# Varying a nanobody against ribonuclease HII

The target was ribonuclease HII from Rhodococcus opacus, an enzyme that cleaves RNA in RNA–DNA hybrids.

Target sequence: MTSWPPRIVIRRSSGLRTMESALVRSGLGPVAGVDEAGRGACAGPLVVAACVLAPKPYPALARLDDSKKLTERTREELFPAITRLAVAWSVVSFPADEVDRMGVHVANIEGMRRAVAGLTTTPGYVLTDGFRVPGLPAPSLPVIGGDAAAACIAAASVLAKVSRDRVMVAMDETHPGYGFAIHKGYNTPAHLAALEVLGPCPEHRRSWSNVAALLHRVDNSSGSAR

Starting nanobody (VHH): EVQLVESGGGVVQPGGSLRLSCAASGFTFSSKYMSWVRQAPGKGPEWVSWITHDGSAKFYADSVKGRFTISRDNSKNTLYLQMNSLRPEDTALYYCATDLTISSNLPSSSQGTLVTVSS

The predicted pose of the binder on its target:
Amino acid sequence: MTSWPPRIVIRRSSGLRTMESALVRSGLGPVAGVDEAGRGACAGPLVVAACVLAPKPYPALARLDDSKKLTERTREELFPAITRLAVAWSVVSFPADEVDRMGVHVANIEGMRRAVAGLTTTPGYVLTDGFRVPGLPAPSLPVIGGDAAAACIAAASVLAKVSRDRVMVAMDETHPGYGFAIHKGYNTPAHLAALEVLGPCPEHRRSWSNVAALLHRVDNSSGSAR
Amino acid sequence: EVQLVESGGGVVQPGGSLRLSCAASGFTFSSKYMSWVRQAPGKGPEWVSWITHDGSAKFYADSVKGRFTISRDNSKNTLYLQMNSLRPEDTALYYCATDLTISSNLPSSSQGTLVTVSS
């Protein structure tokens, strides 16, 4: 098969399909894209997705070609289009307590391996968003800003983001007062203020510095009373 | 090893009800989000519903809201889907998955249970 790393120079272009097309023309297809959602959040799961698109135009997915941030509404509309039209796709997740146990970087790398392993089409090449991932079943290239550079990564990004956002909206109903439906578990001023008043809930990542600091401060206050 | 065994599928008339079960083993069930996924003939897989590890939050696809109820019993390592007011478009292979896992094909840890809604 192709040697690693591939000889082909992969360059960014104005079209999201250019990298995939170049790889396919060079005999390295099918190409999988991989991305995560929730790496930087202090609450909720880490979600990772992989996606393989065929080397053909997808008019229904044209909005993936976005030099602007996609809206939540657009992502929700794209999600069913991707699951219907993609050759293969996979979504996996790690709850907050698993992220705490593993460490977020380890969980992210393992999630990318599991998402690719869940694809029913074995990729000939893998494009990952931002991280080198050892142990993939095919040659791979980490792409900085990959969701803006490759359609298969952009599709994976939508799958991961929509999946994670749905969890966070449901959590807002269960754990009201933190604002999870709005900030999706990220460190906003509103989230930090809610943490000061309510303390962490079971879905908070206790290893995160802002969460751990609150737990440490409460323990010290309780210990000084006794 | 992770094992998920679905049961409760069958043939039912439109408007009928079925209750699916998913017996889990090989992992700490109470630490995992669980989901139901379906795949209709000739279509891609679709999340039907999912539930957090303690059951405190649940999600339903718009197409099943008000008709389906997900639940879990962590003491029995079992996930459930109560399906009421079934429609022909609910005809699919149903399977359970951990941690919001969904892919374009049935996971190797699951065989699924077939639900057929026909008059």

The site comprised the target strand from A88 to S93, a helix bearing S163, V167 and A170, and nearby residues such as P95 and E203. Binder I102 and S104 formed backbone hydrogen bonds with the strand, binder W47 and W50 lay against the helix, and binder Y33 met P95 and E203. Numbering is sequential along each chain and follows no antibody scheme. All structures and binding outcomes here were computed, not measured.

## T52->S/G55->S

Introducing T52->S/G55->S into the binder left its predicted affinity essentially unchanged. Neither original residue had a consistent target contact. Afterward, binder S52 only grazed target E203 and binder S55 still had no partner, suggesting that both lay at the margin of the interface. The starting design remained the running best.

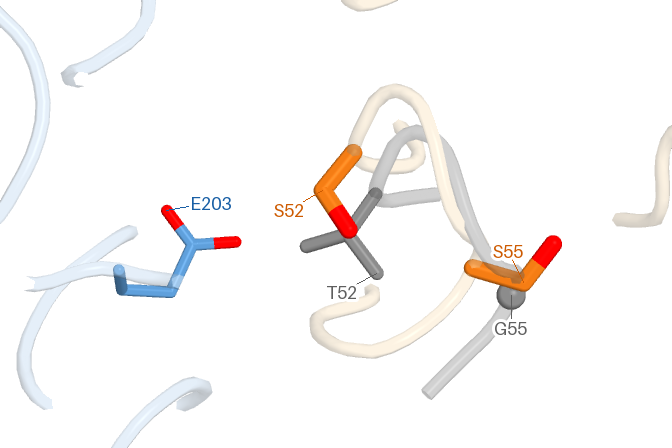
T52->S/G55->S near target E203, with old side chains in gray, new ones in orange and the target in blue. The close-ups each come from a single predicted structure, whose polar contacts are dashed; the text follows the consensus of the predictions, so the two can differ.

## T52->S

When T52->S was introduced alone, predicted binding held about steady. Binder S52 again just brushed target E203. Serine keeps threonine's hydroxyl and drops its methyl group, which apparently contributed little here. The change was not kept.

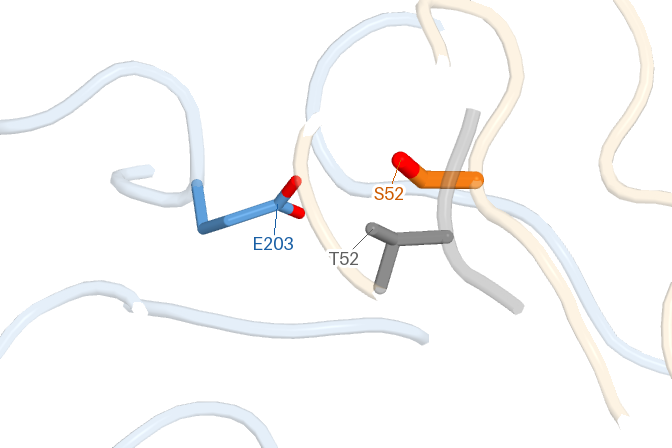
T52->S beside target E203.

## S103->L

Compared with the running best, S103->L produced far looser predicted binding and was discarded. Binder S103 had rested against target S90, between two binder residues hydrogen-bonded to the strand. The mutant could not be placed reliably on the target, perhaps because leucine was too bulky for such closely paired backbones.

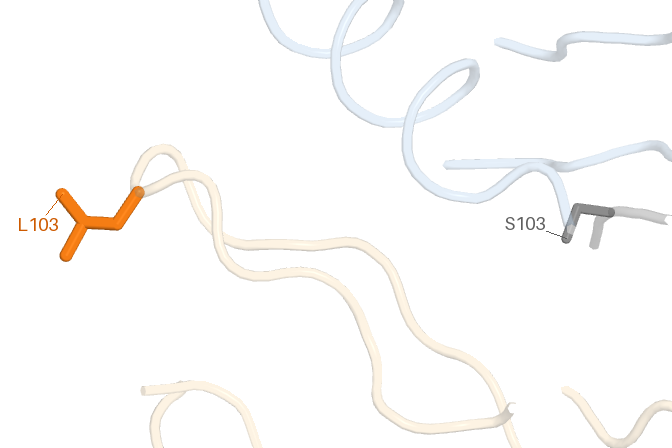
S103->L, with the old binder laid onto the new pose and no target residue near enough to draw.

## S56->N

The binder with S56->N was expected to bind more avidly than the running best, and replaced it. Binder S56 had lacked a stable contact, whereas N56 hydrogen-bonded through its backbone to target T174. Binder W47 also gained packing against target V91. Since the new bond used the backbone, asparagine may have helped by adjusting the loop's shape.

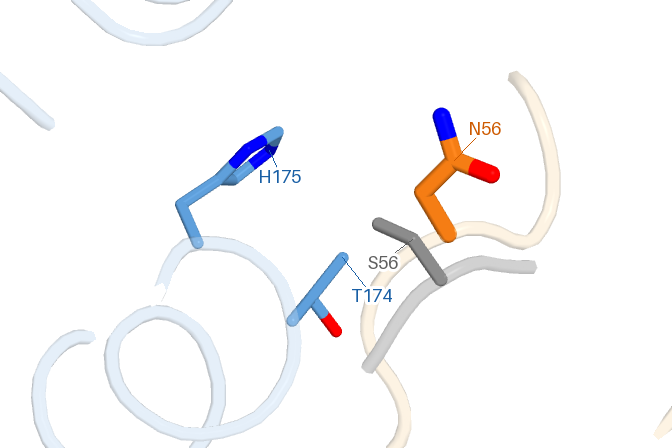
S56->N with target T174 and H175.

## Y33->W

Introducing Y33->W decreased predicted affinity, so tyrosine stayed. Binder Y33 had touched target P95 and M171 and hydrogen-bonded to E203. Tryptophan extended that packing to target P45 and V167 but lost the bond, while binder W47 changed partners. The extra nonpolar contact apparently could not make up for those losses.

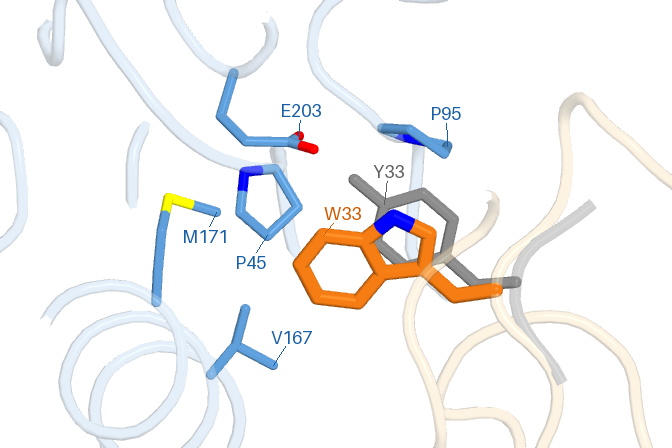
Y33->W among target P45, P95, V167, M171 and E203.

## T101->V

When T101->V was introduced, predicted binding became much looser, and the change was dropped. Binder T101 had only skimmed target V91 and V92, so its contacts do not explain why no dependable complex emerged. Valine has nearly the same shape but lacks the hydroxyl, which may have supported the binder's own loop.

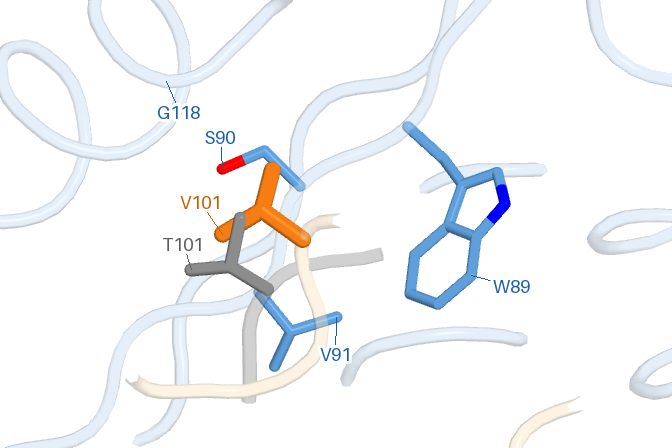
T101->V, with the old binder laid onto the new pose, near target W89, S90, V91 and G118.

## I102->Y

Compared with the running best, I102->Y produced tighter predicted binding and was carried forward with N56. Tyrosine preserved isoleucine's packing against target W89 and V91 and its backbone hydrogen bond with V91. It also reached target F79 and hydrogen-bonded to S163. A long aromatic side chain with a polar tip plausibly suited this nonpolar patch bordered by a serine.

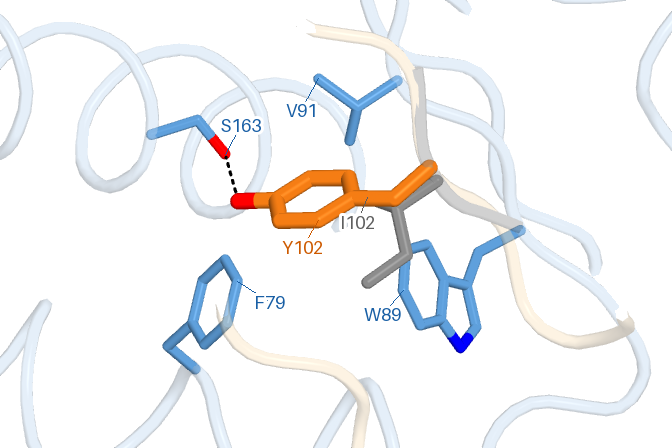
I102->Y among target F79, W89, V91 and S163.

## Y102->T

The binder with Y102->T was expected to bind far less avidly than the running best and was set aside. Tyrosine had linked target F79, W89, V91 and S163, whereas threonine gave no trustworthy bound arrangement. It was probably too short to cover that patch, despite also carrying a hydroxyl.

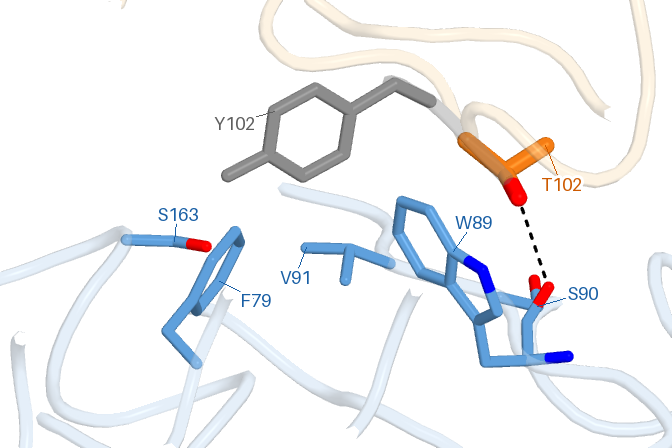
Y102->T with target F79, W89, S90, V91 and S163.

## G55->S/A57->S

Introducing G55->S/A57->S slightly increased predicted affinity, and both changes joined the running best. Binder A57 had lightly touched target T174 and H175; serine supplied a hydroxyl and hydrogen-bonded to H175. Binder position 55 remained without a lasting contact. The new bond was a plausible source of the small gain, but A57->S was never tested alone.

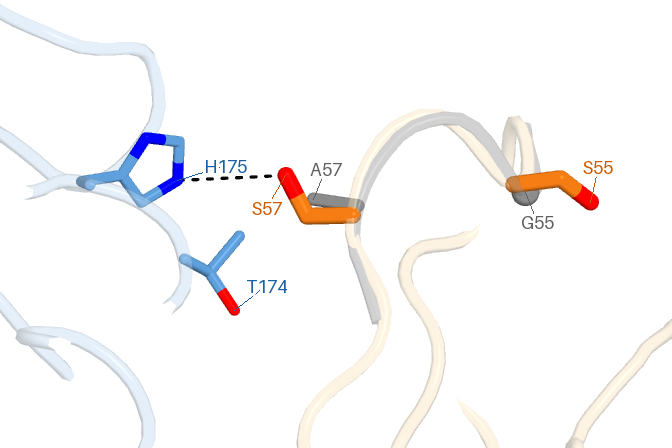
G55->S/A57->S near target T174 and H175.

## L100->N

When L100->N was introduced, predicted binding loosened greatly, so leucine was retained. Binder L100 had hydrogen-bonded through its backbone to target S93 while packing against S163 and V167, bridging strand and helix. The mutant's placement was uncertain. Asparagine's polar amide was presumably a poor substitute for leucine against the valine.

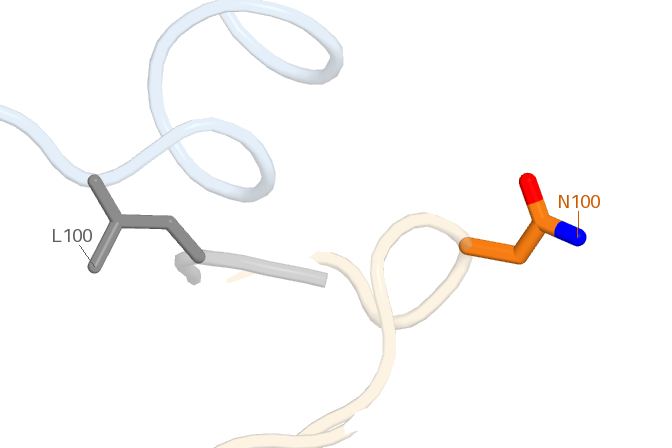
L100->N, with the old binder laid onto the new pose and no target residue close enough to show.

## T101->E/Y102->F

Compared with the running best, T101->E/Y102->F produced far looser predicted binding and was rejected. Glutamate put a charge where binder T101 had grazed target V91, V92 and S93, and phenylalanine removed the hydroxyl that could bond to target S163. No reliable complex resulted, and either change could have been responsible.

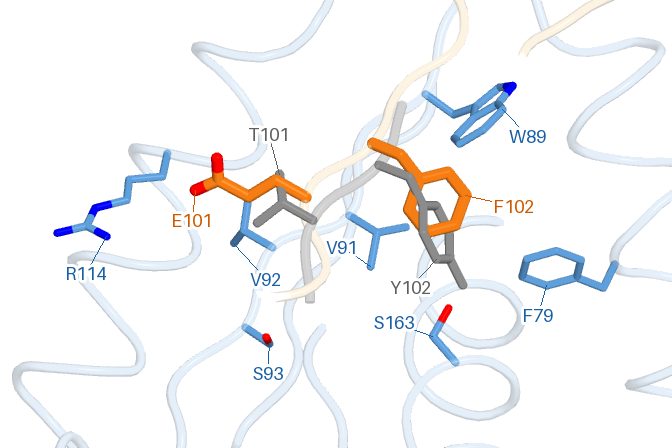
T101->E/Y102->F with target F79, W89, V91, V92, S93, R114 and S163.

## Y33->W/T101->V

The binder with Y33->W/T101->V was expected to bind much less avidly than the running best and was not kept. It lacked both the tyrosine that had bonded to target E203 and the threonine beside the strand, and had no convincing placement. Each change had been unfavorable alone, and neither rescued the other.

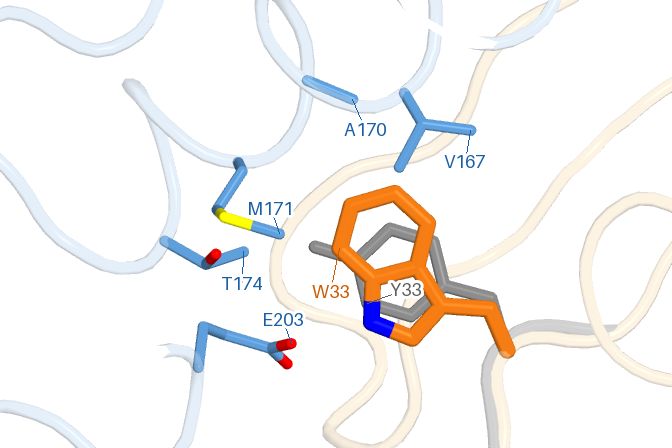
Y33->W, with the old binder laid onto the new pose, near target V167, A170, M171, T174 and E203.

## T101->E/Y102->M

Introducing T101->E/Y102->M sharply decreased predicted affinity, and neither change was adopted. The new contacts could not be assigned with confidence. Methionine offered neither a ring for target F79 and W89 nor a hydroxyl for S163. However, glutamate beside the strand was shared with the phenylalanine mutant and might have accounted for both losses.

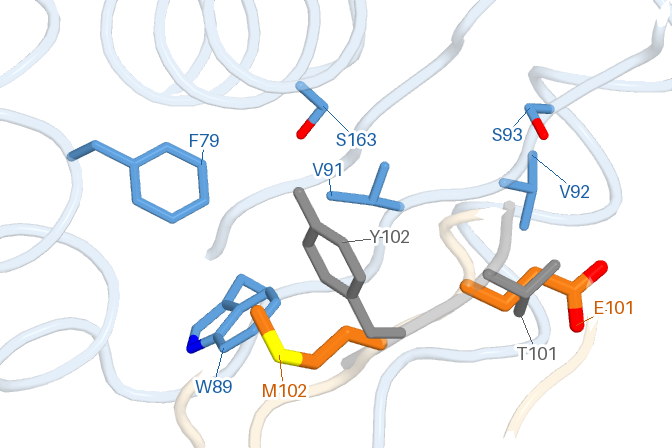
T101->E/Y102->M with target F79, W89, V91, V92, S93 and S163.

## F59->M

When F59->M was introduced, predicted binding became looser, so phenylalanine stayed. Binder F59 had lain against target M171, T174, H175 and E203. Methionine kept M171 and picked up A170 but lost the rest. A broad, rigid ring seemed better able to span the helix end and neighboring loops than a flexible chain.

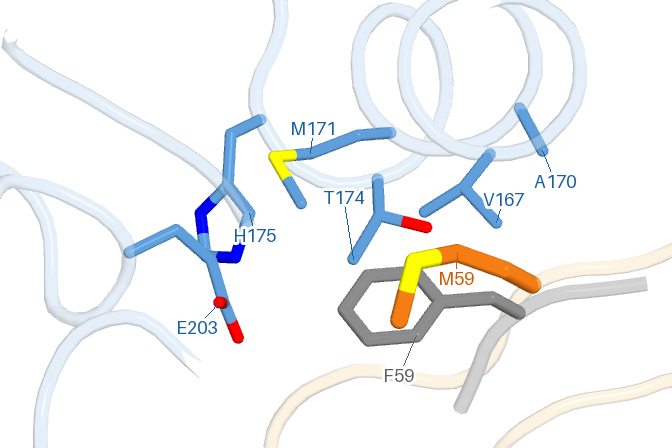
F59->M among target V167, A170, M171, T174, H175 and E203.

## T101->N/Y102->I

Compared with the running best, T101->N/Y102->I produced much looser predicted binding and was discarded. Binder N101 engaged the strand more than threonine had, packing against target V92 and bonding to the S93 backbone. Binder I102 kept its strand contacts but lost target F79 and S163. Those losses may have outweighed the gains, though this pair could not separate the two changes.

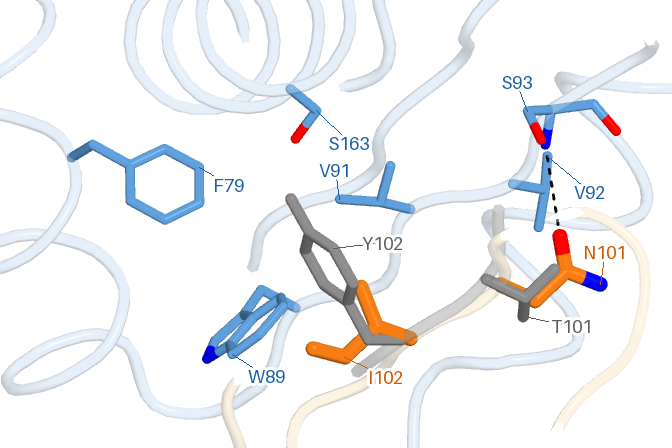
T101->N/Y102->I with target F79, W89, V91, V92, S93 and S163.

## Y33->K

The binder with Y33->K was expected to bind far less avidly than the running best and was dropped. Lysine could in principle pair with target E203, but no credible complex was modelled. Tyrosine had both bonded to E203 and packed against it and P95, a role that a complementary charge apparently could not fill.

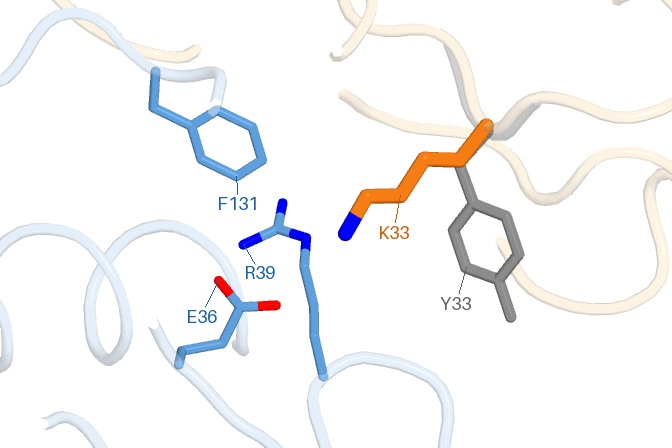
Y33->K, with the old binder laid onto the new pose, near target E36, R39 and F131.

## Y33->N

Introducing Y33->N greatly decreased predicted affinity, so tyrosine was again retained. Asparagine scarcely reached target P95 and lost the packing and hydrogen bond with E203. Together with tryptophan and lysine, it suggested that this position needed both a ring and a precisely placed hydrogen-bonding group.

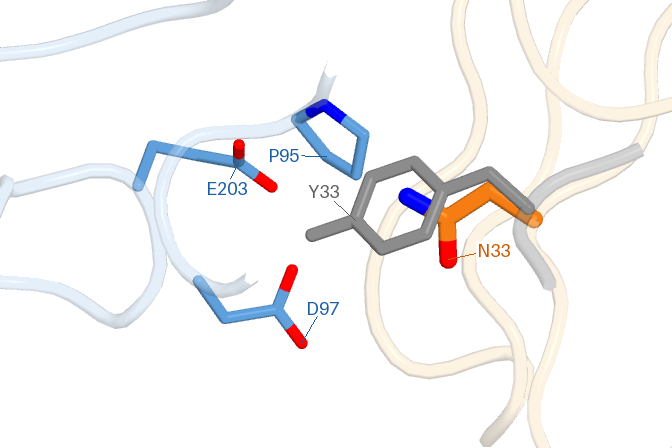
Y33->N near target P95, D97 and E203.

## Y102->I

When Y102->I was introduced alone, predicted binding became far looser, and the reversion was rejected. Isoleucine held on to target W89 and V91 but gave up F79 and S163, while binder Y33, W47 and W50 shifted their packing. Losing tyrosine was thus enough for a large drop without T101->N, probably because it tied the strand to the surrounding helices.

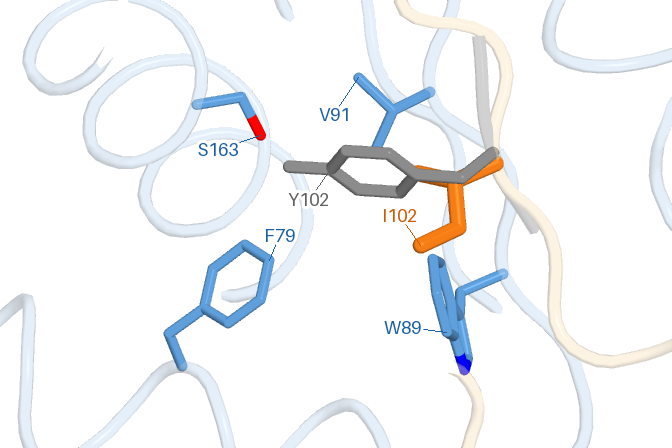
Y102->I among target F79, W89, V91 and S163.

## K32->Y/L100->V

Compared with the running best, K32->Y/L100->V produced far looser predicted binding and was not kept. Binder K32 had formed a salt bridge with target E98, though near the like-charged R114. Tyrosine removed that charge, while valine shortened the side chain that had reached target S163 and V167. The mutant's position on the target was unresolved, and neither change could be singled out.

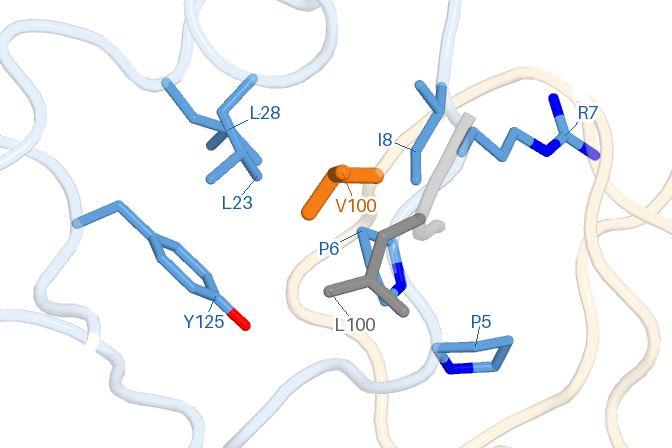
L100->V, with the old binder laid onto the new pose, near target residues including P6, R7, I8 and Y125.

## The resulting design and the target's preferences

The overall best design carried G55->S/S56->N/A57->S/I102->Y and was predicted to bind far more tightly than the start, with a confidently modelled interface.

Final sequence: EVQLVESGGGVVQPGGSLRLSCAASGFTFSSKYMSWVRQAPGKGPEWVSWITHDSNSKFYADSVKGRFTISRDNSKNTLYLQMNSLRPEDTALYYCATDLTYSSNLPSSSQGTLVTVSS

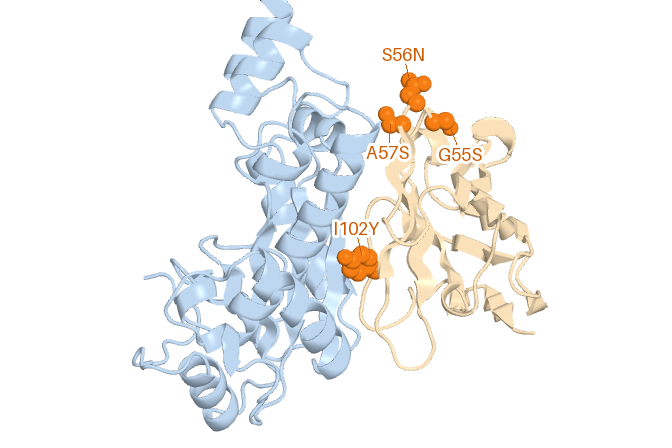
The final complex, with the target in pale blue, the binder in pale orange and side chains that differ from the start as orange spheres.

The predictions favored a binder that paired with the target strand through the backbones of binder positions 100, 102 and 104. Leucine at 100 reached the helix, and tyrosine at 102 covered target F79, W89 and V91 while bonding to S163. Alongside them, threonine at 101 and a small serine at 103 were best left in place.

Elsewhere, they favored tyrosine at binder position 33 for target P95 and E203, and phenylalanine at 59 for the helix end. Asparagine at binder position 56 helped near target T174, as did, slightly, the serine pair at 55 and 57. Binder position 52 accepted threonine or serine.

The changes to avoid, by these predictions, were replacing the binder's aromatic residues at 33, 59 or 102, making 100 polar, removing the hydroxyl at 101 and adding bulk at 103.